The target is protein FAM136A from Delphacidae.

Target sequence: MVEEQKRRLENEFHRLLDDLDKSHLRKLQYDMHMCAAQCCQTKDGTMEQVHQCMKNCNIPVDNAQTVVQNEVSSIQTRLERCIMQCNDDVRDDMSPNPTSAEMTKYNQKFESCASKCFDNVLLNIPKLANKITQKLKDAY

Starting nanobody (VHH) binder, numbered sequentially along the chain: QVQLVESGGGLVRTGGSLRLSCAASGSISSIFETKWYRQAPGLQREWIATINYFGKVDYASSVEGRFTGSRENEETVYLYLNNLEPEDTAVYYCEVRVLLSLTSYWGQGTQVTVSS

Predicted structure:
């Protein structure tokens, strides 16, 4: 149960990242390369000035990628906290020296709780995508 | 099960170069973030570089300009060590966070020794 939901969530994140590349990040990379090419066309300026010009071209794409990195990392951290809470809840109910049957029951409670954690993140993928898209529009 | 293997360490003279690699084994989707650390004998572990999902690298000031990180593919990350000095002698570790993994993965470390 948890393994299938984890795999489905992994697939949905890969899909989200690919969609963001196609809709926003790829265009920004195109602009960055065109900007850098223009830096190299100048006949004036020092090598260091051309280098700095090209470094400045990276700023919009670097900022956009950082937004995506941070939002995905935040969701991963929230998922980890949800799973940790499941473990804590089961541990709080556990007998000091549980039998094999009690351990099986606790494992089932953990798996059910953890499965809900993955389901909640799956349900919120569209909201995450919208949040990232809005932040990318606000930046550029 | 994911296992990490650092490699590429060794003995080099001052001014030399090495390429460290951090490779994940097993079935994984992709490396989301890799951090490189080093630990000299008797010192605390020092963060030296972070490589994000998009291949952007942030460096500690102690290694900036000399070390270069790169992401080869979804399973392998490199750290190029250039202009090495005796102060760079340490065990180098990678920490990998796999996309949607519950925990970080650590390698066992690779020794880098820089002689005068």
């Amino acid at each position: 149960m948890v393994e299938e939901q984890k795999r489905r969530l992994e697939n949905e994140f890969h899909r989200l990242l690919d969609d963001l590349d196609k809709s926003h990040l790829r265009k920004l990379q195109y602009d960055m390369h065109m900007c850098a090419a223009q830096c190299c066309q100048t006949k004036d300026g020092t090598m260091e000035q051309v280098h700095q010009c090209m470094k400045n071209c990276n700023i919009p794409v670097d900022n956009a990628q950082t937004v995506v990195q941070n939002e995905v990392s935040s969701i991963q951290t929230r998922l980890e906290r949800c799973i940790m809470q499941c473990n804590d809840d089961v541990r709080d109910d556990m007998s000091p020296n549980p039998t094999s049957a009690e351990m099986t029951k606790y494992n089932q409670k953990f798996e059910s709780c953890a499965s809900k954690c993955f389901d909640n993140v799956l349900l919120n993928i569209p909201k995450l995508a919208n949040k990232i898209t809005q932040k990318l529009k606000d930046a550029y | 099960q994911v296992q990490l293997v650092e490699s590429g360490g060794g003995l080099v003279r001052t001014g030399g170069s090495l390429r460290l690699s951090c490779a994940a084994s097993g079935s994984i989707s992709s490396i989301f973030e890799t951090k490189w650390y080093r630990q000299a004998p008797g010192l605390q572990r020092e963060w030296i570089a972070t490589i994000n999902y998009f291949g952007k690298v942030d460096y500690a000031s102690s290694v900036e300009g000399r070390f270069t990180g790169s992401r080869e593919n979804e399973e392998t990350v490199y750290l190029y060590l250039n202009n090495l000095e005796p102060e760079d002698t340490a065990v180098y570790y990678c920490e990998v966070r796999v996309l949607l993994s519950l925990t970080s993965y650590w390698g066992q470390g690779t020794q880098v020794t820089v002689s005068s």

All structures and effects on binding described here are computed rather than measured.

## Variant 1: F54→H

In predicted binding, F54→H falls far behind the starting design, which serves as the first reference. F54, in the binder's CDR2, rests against target L25, Q65 and V68, whereas the histidine variant has no reliably modelled binding position. Histidine is smaller and more polar than phenylalanine, and probably suits this largely hydrophobic patch poorly.

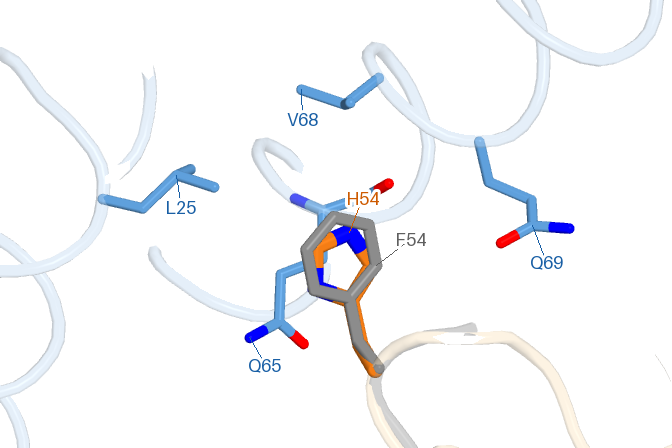
F54→H overlaid on the reference pose, with the old side chain in gray, the new one in orange, and target L25, Q65, V68 and Q69 in blue. These views use one predicted model apiece and draw its polar contacts as dashes; the text counts only contacts that most of the models share.

## Variant 2: F32→L

Built from the reference, the F32→L variant is predicted to be neither appreciably stronger nor weaker as a binder. In CDR1, F32 lies against target Q69, V72 and S73. Leucine gives up that packing but forms a backbone hydrogen bond with target Q69, which may offset the loss. An aromatic ring therefore appears dispensable here, although the reference keeps F32.

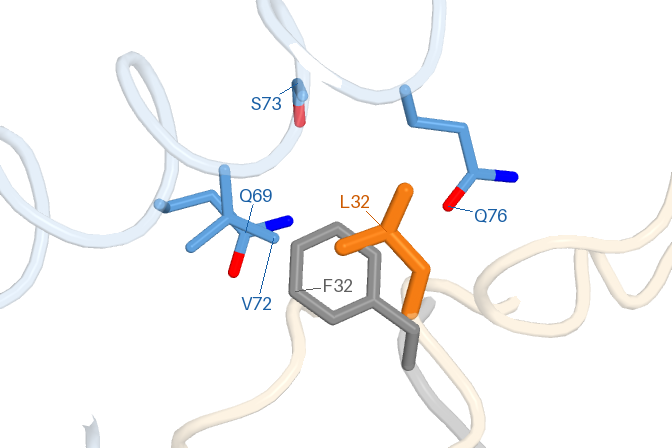
F32→L with target Q69, V72, S73 and Q76.

## Variant 3: L100→G

The L100→G variant is expected to bind the target far more tightly than the reference. L100, in CDR3, contacts target L9, E10, F13 and Q76 and makes a backbone hydrogen bond to the last of these. Glycine retains only the hydrogen bond, but CDR1 gains contacts: binder I28 meets target R7, and binder S30 bonds to target E10 through both backbone and side chain. Removing the leucine side chain plausibly lets CDR1 settle against this target helix. The variant becomes the reference.

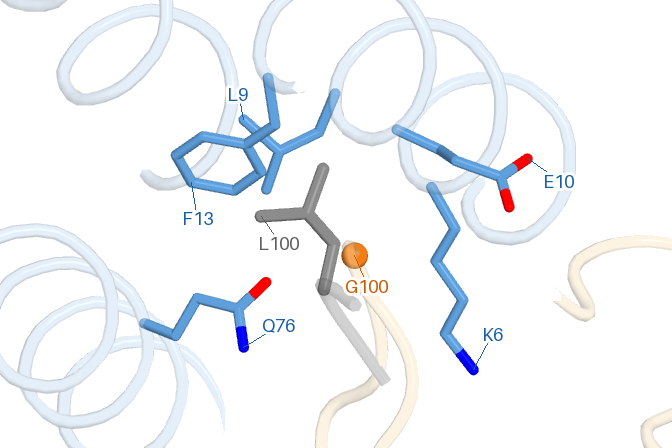
L100→G with target K6, L9, E10, F13 and Q76.

## Variant 4: L99→F

The L99→F variant is predicted to bind less avidly than the reference. L99, in CDR3, touches target E10 and F13, and phenylalanine extends this reach to target H14 and L17. Binder R97 also gains hydrogen bonds to target S73 and T77. However, binder I28 leaves target R7, and a hydrogen bond between binder framework residue E74 and target H14 disappears. The larger ring may win its local contacts at the expense of the surrounding fit.

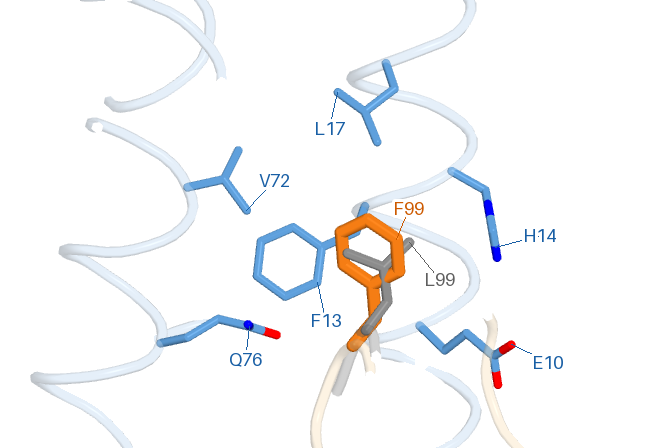
L99→F among target E10, F13, H14, L17, V72 and Q76.

## Variant 5: N52→R

The N52→R change hurts computed binding relative to the reference. Both side chains at this CDR2 position lie against target Q69, but with arginine the binder shifts and its E74 loses the hydrogen bond to target H14. The long, charged side chain may be hard to accommodate where a compact, neutral amide fits.

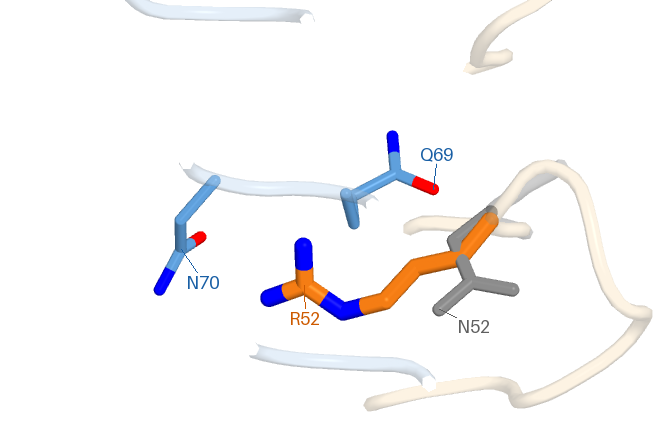
N52→R beside target Q69 and N70.

## Variant 6: F32→M

Between F32→M and the reference, the predicted advantage goes to the reference by a wide margin. Binder F32 covers target Q69, V72 and S73, while the methionine variant cannot be placed on the target with confidence. Since leucine is tolerated in the starting design, hydrophobicity alone seems insufficient, and flexible methionine may lack the defined shape of a ring or branched side chain.

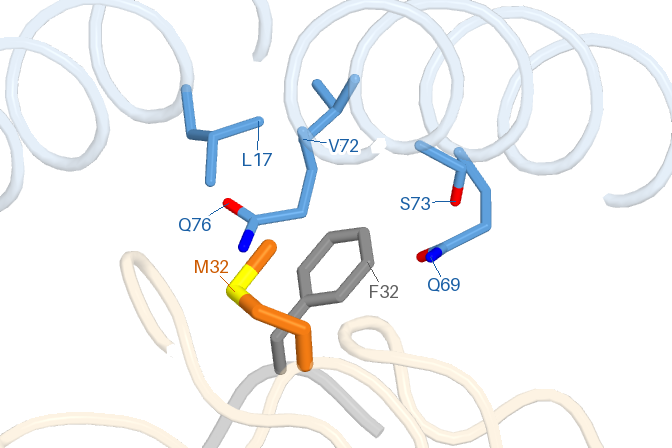
F32→M with target L17, Q69, V72, S73 and Q76.

## Variant 7: Y53→P

Derived from the reference, the Y53→P variant is modelled as much the weaker binder. Y53, in CDR2, leans on target L17 and forms a backbone hydrogen bond with target Q69. With proline, no dependable arrangement of the complex emerges. Proline removes the aromatic ring, lacks a backbone amide hydrogen and restricts the loop's conformation, any of which could contribute.

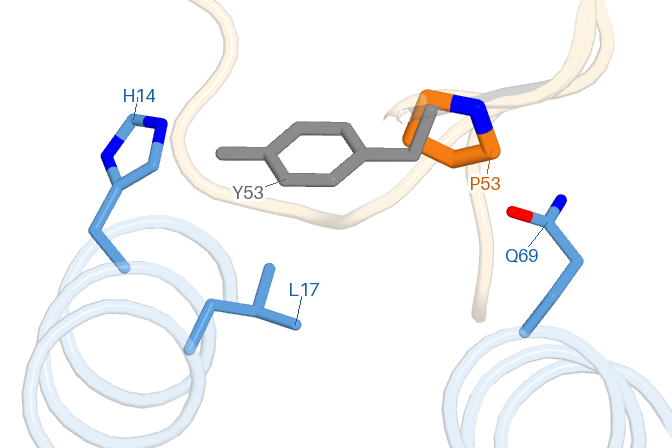
Y53→P overlaid on the reference pose, with target H14, L17 and Q69.

## Variant 8: K56→Y

The K56→Y variant is expected to bind less tightly than the reference. This CDR2 position is peripheral: lysine only grazes target T66, and tyrosine only grazes target D62. Elsewhere, binder S29 gains a hydrogen bond to target E10, and binder V98 a backbone hydrogen bond to target Q76. Against this, binder I28 parts from target R7, and binder S30 and E74 lose hydrogen bonds to target E10 and H14, respectively. The local contacts do not explain the outcome, which may reflect these distant rearrangements.

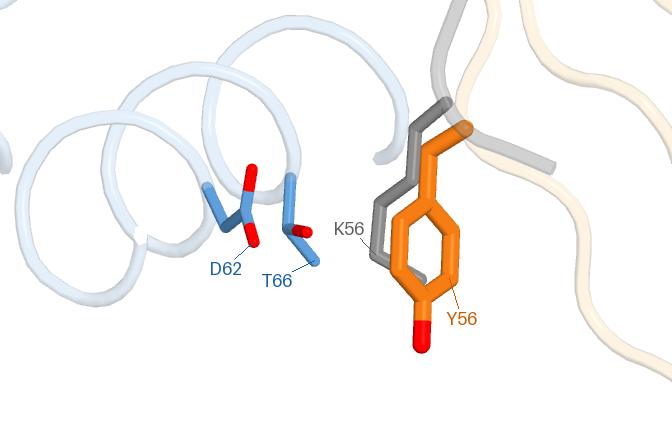
K56→Y near target D62 and T66.

## Variant 9: Y53→A

In the predictions, Y53→A binds less avidly than the reference. Alanine preserves the backbone hydrogen bond to target Q69 but does not reach target L17. Binder I28 loses target R7 and binder S30 loses its bonds to target E10, while binder R97 gains bonds to target S73 and T77 and binder L99 meets target V72. The tyrosine ring thus appears useful in itself, and the larger penalty for proline suggests that the backbone matters too.

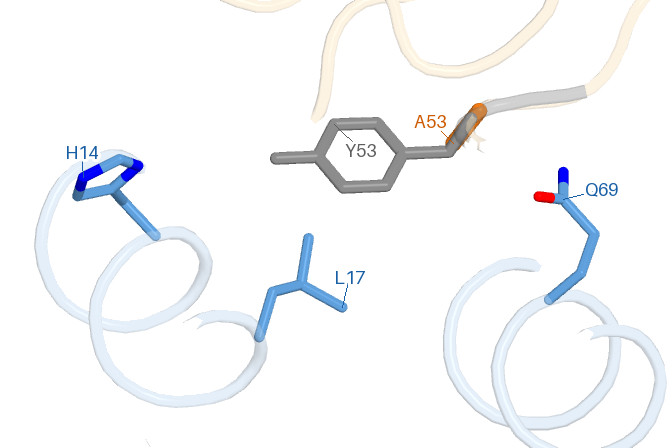
Y53→A with target H14, L17 and Q69.

## Variant 10: N52→T

The N52→T change weakens predicted binding relative to the reference. Threonine contacts target Q69 as asparagine does, while binder R97 gains a hydrogen bond to target T77 and binder L99 reaches target L17. These contacts do not account for the decline. With both a long and a short replacement disfavored, the position may depend on asparagine's particular shape or its influence on the loop.

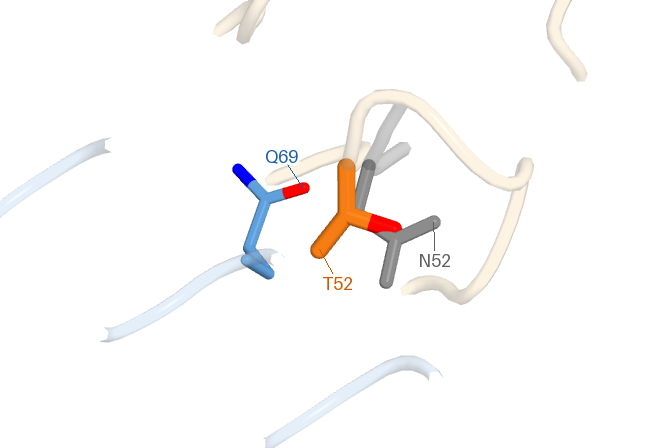
N52→T beside target Q69.

## Variant 11: F32→N

Comparing F32→N with the reference gives the reference a large advantage in computed binding. Whereas phenylalanine sits against target Q69, V72 and S73, asparagine makes no consistent contact, and binder E74 also loses its bond to target H14. A short polar amide is probably a poor partner for the nonpolar surface around target V72.

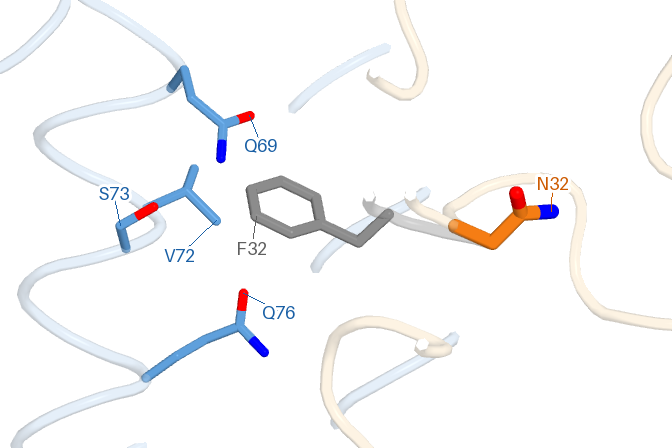
F32→N with target Q69, V72, S73 and Q76.

## Variant 12: L99→K

The L99→K variant, built from the reference, is predicted to be by far the weaker binder. Binder L99 nestles against target E10 and F13, but the lysine variant yields no trustworthy pose. Although that glutamate might seem a natural partner for lysine, the cost of placing a charge against target F13 may outweigh any attraction.

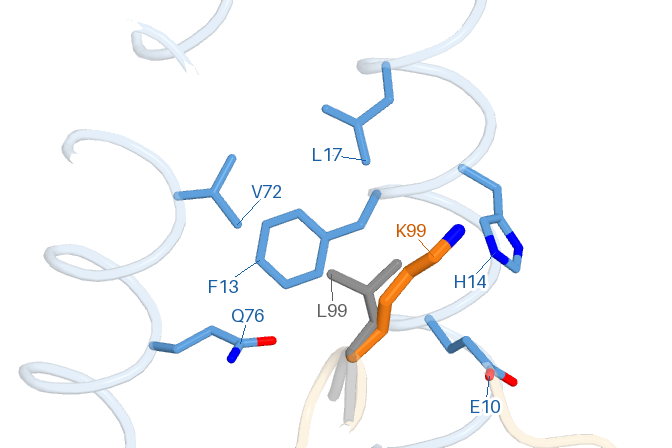
L99→K overlaid on the reference pose, with target E10, F13, H14, L17, V72 and Q76.

## Variant 13: R97→I

The R97→I variant is expected to bind far less tightly than the reference. R97, in CDR3, forms a salt bridge with target E80, whereas the shorter, uncharged isoleucine finds no stable partner. The binder shifts, its I28 leaves target R7, and its S30 and E74 lose hydrogen bonds to target E10 and H14. The charge pair probably helps hold the whole binder in register.

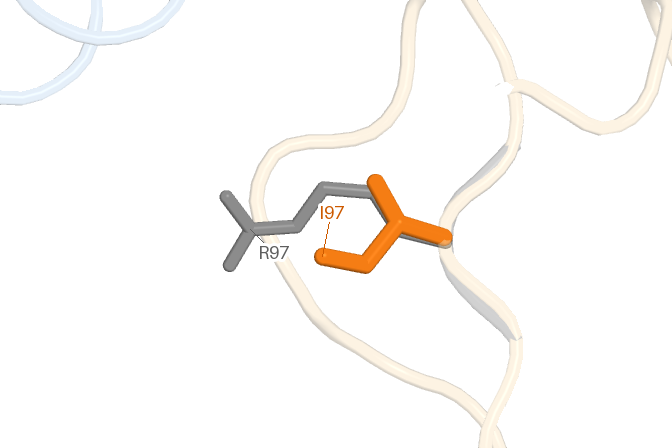
R97→I, with the reference binder overlaid on the variant's pose and no target residue near enough to draw.

## Variant 14: G100→Q

The G100→Q variant is predicted to bind much less avidly than the reference. Binder G100 makes a backbone hydrogen bond to target Q76, whereas glutamine contacts target E111 in a different binding pose. Together with the advantage of glycine over leucine, this suggests that the preferred arrangement leaves little room for a side chain here.

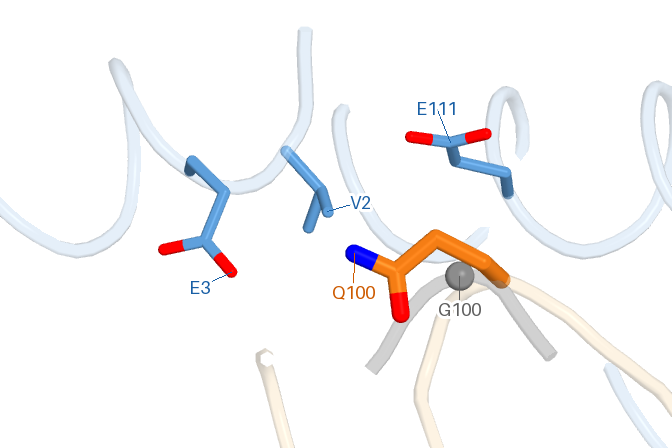
G100→Q, with the reference binder overlaid on the variant's pose, near target V2, E3 and E111.

## Variant 15: F54→H

Evaluated again, now in the reference carrying G100, F54→H severely hurts computed binding. The phenylalanine contacts with target L25, Q65 and V68 once more give way to an uncertain placement of the binder. The CDR1 contacts gained with G100 apparently cannot make up for a polar ring at this hydrophobic patch.

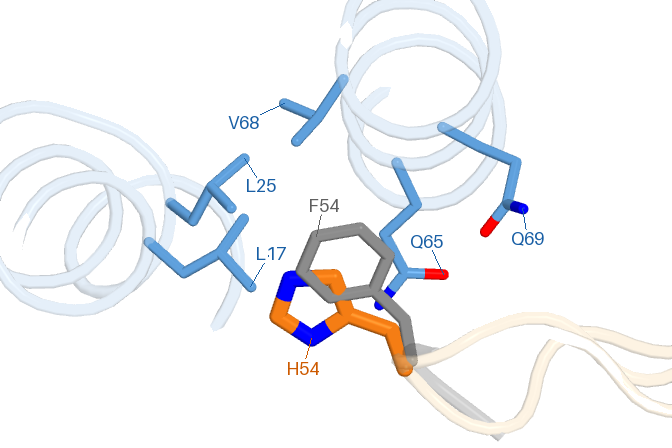
F54→H with target L17, L25, Q65, V68 and Q69.

## Variant 16: L102→A

Between L102→A and the reference, the predicted advantage goes to the variant. L102, in CDR3, contacts target K6, L79 and I83. Alanine drops the lysine contact but stays against the two hydrophobic residues, and binder R97 gains a hydrogen bond to target T77. A methyl group seems sufficient for this surface and may let CDR3 seat more comfortably. The variant, carrying both G100 and A102, becomes the reference.

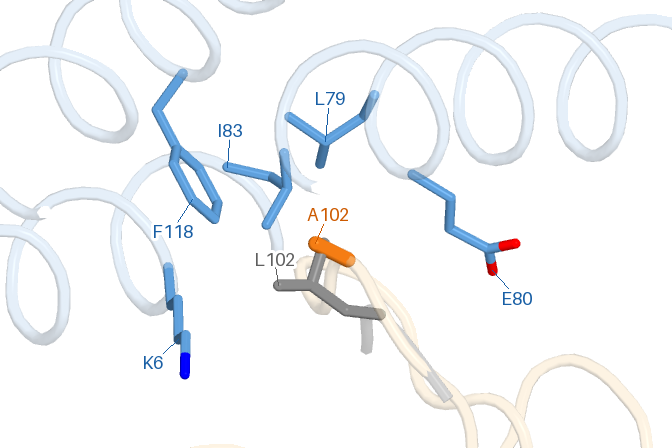
L102→A with target K6, L79, E80, I83 and F118.

## Variant 17: G100→D

Built from the updated reference, the G100→D variant is modelled as a far weaker binder. Glycine's backbone hydrogen bond to target Q76 is replaced by an aspartate contact with target E111 in a different pose, echoing the glutamine variant. Crowding is again a plausible cause, perhaps compounded by repulsion from target E10 at the original site.

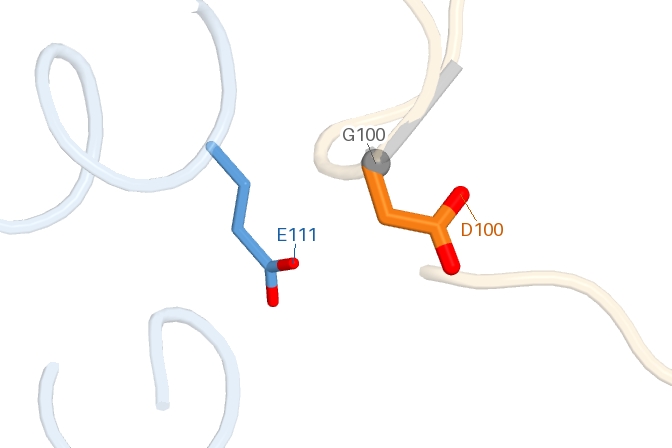
G100→D, with the reference binder overlaid on the variant's pose, near target E111.

## Variant 18: S30→N

The S30→N variant is expected to bind less tightly than the reference. S30, in CDR1, hydrogen-bonds to target E10 and H14, and also engages that glutamate through packing and a backbone hydrogen bond. Asparagine keeps the side-chain interactions and adds packing against target H14, but loses the backbone bond. Binder S29 likewise loses its backbone bond to target E10, and binder I28 parts from target R7 and E10. The larger side chain may hold the loop away from the helix.

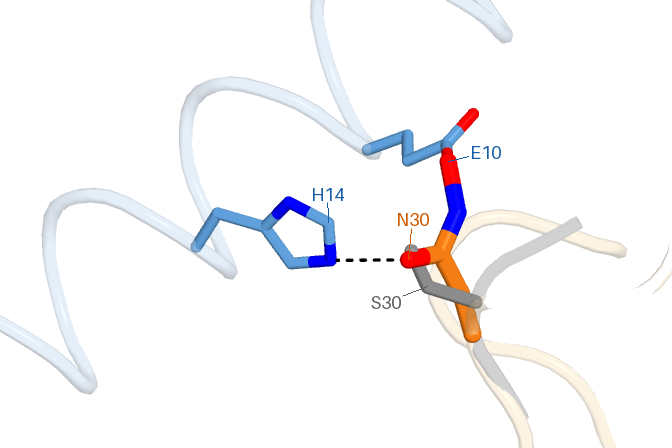
S30→N with target E10 and H14.

## Final design and interface preferences

The best design overall is variant 16, which combines L100→G and L102→A and is predicted to bind far better than the starting design.

Final sequence: QVQLVESGGGLVRTGGSLRLSCAASGSISSIFETKWYRQAPGLQREWIATINYFGKVDYASSVEGRFTGSRENEETVYLYLNNLEPEDTAVYYCEVRVLGSATSYWGQGTQVTVSS

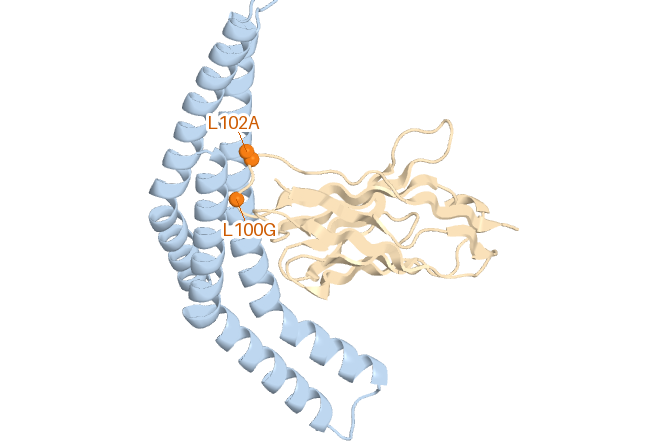
The final complex, with the target in pale blue, the binder in pale orange and the side chains that differ from the start as orange spheres.

The confidently modelled interface places all three CDRs against the target's helices. In CDR3, the predictions favor arginine at 97, which pairs with target E80 and hydrogen-bonds to target S73, T77 and the Q76 backbone. They prefer leucine at binder position 99, against target E10 and F13, to either a bulky ring or a positive charge. Small residues do best further along the loop: glycine at 100, bonded through its backbone to target Q76, and alanine at 102, facing target L79 and I83.

In CDR2, the predictions favor asparagine at 52 beside target Q69, tyrosine at 53 against target L17, and a nonpolar ring at 54 against target L25, Q65 and V68. In CDR1, they favor a small hydrogen-bonding serine at 30 for target E10 and H14, and phenylalanine at 32 over target Q69, V72 and S73, with leucine comparable in the starting design. Binder S27, I28, S29 and E74 add contacts along the target helix from E3 to H14, although no variant changes them.

The predictions most strongly disfavor histidine at binder position 54, methionine or asparagine at 32, proline at 53, lysine at 99, glutamine or aspartate at 100, and loss of the salt bridge at 97. Extra local contacts from larger side chains are a poor guide at 30, 99, 100 and 102, where the predictions favor compact residues that appear to let the rest of the interface engage.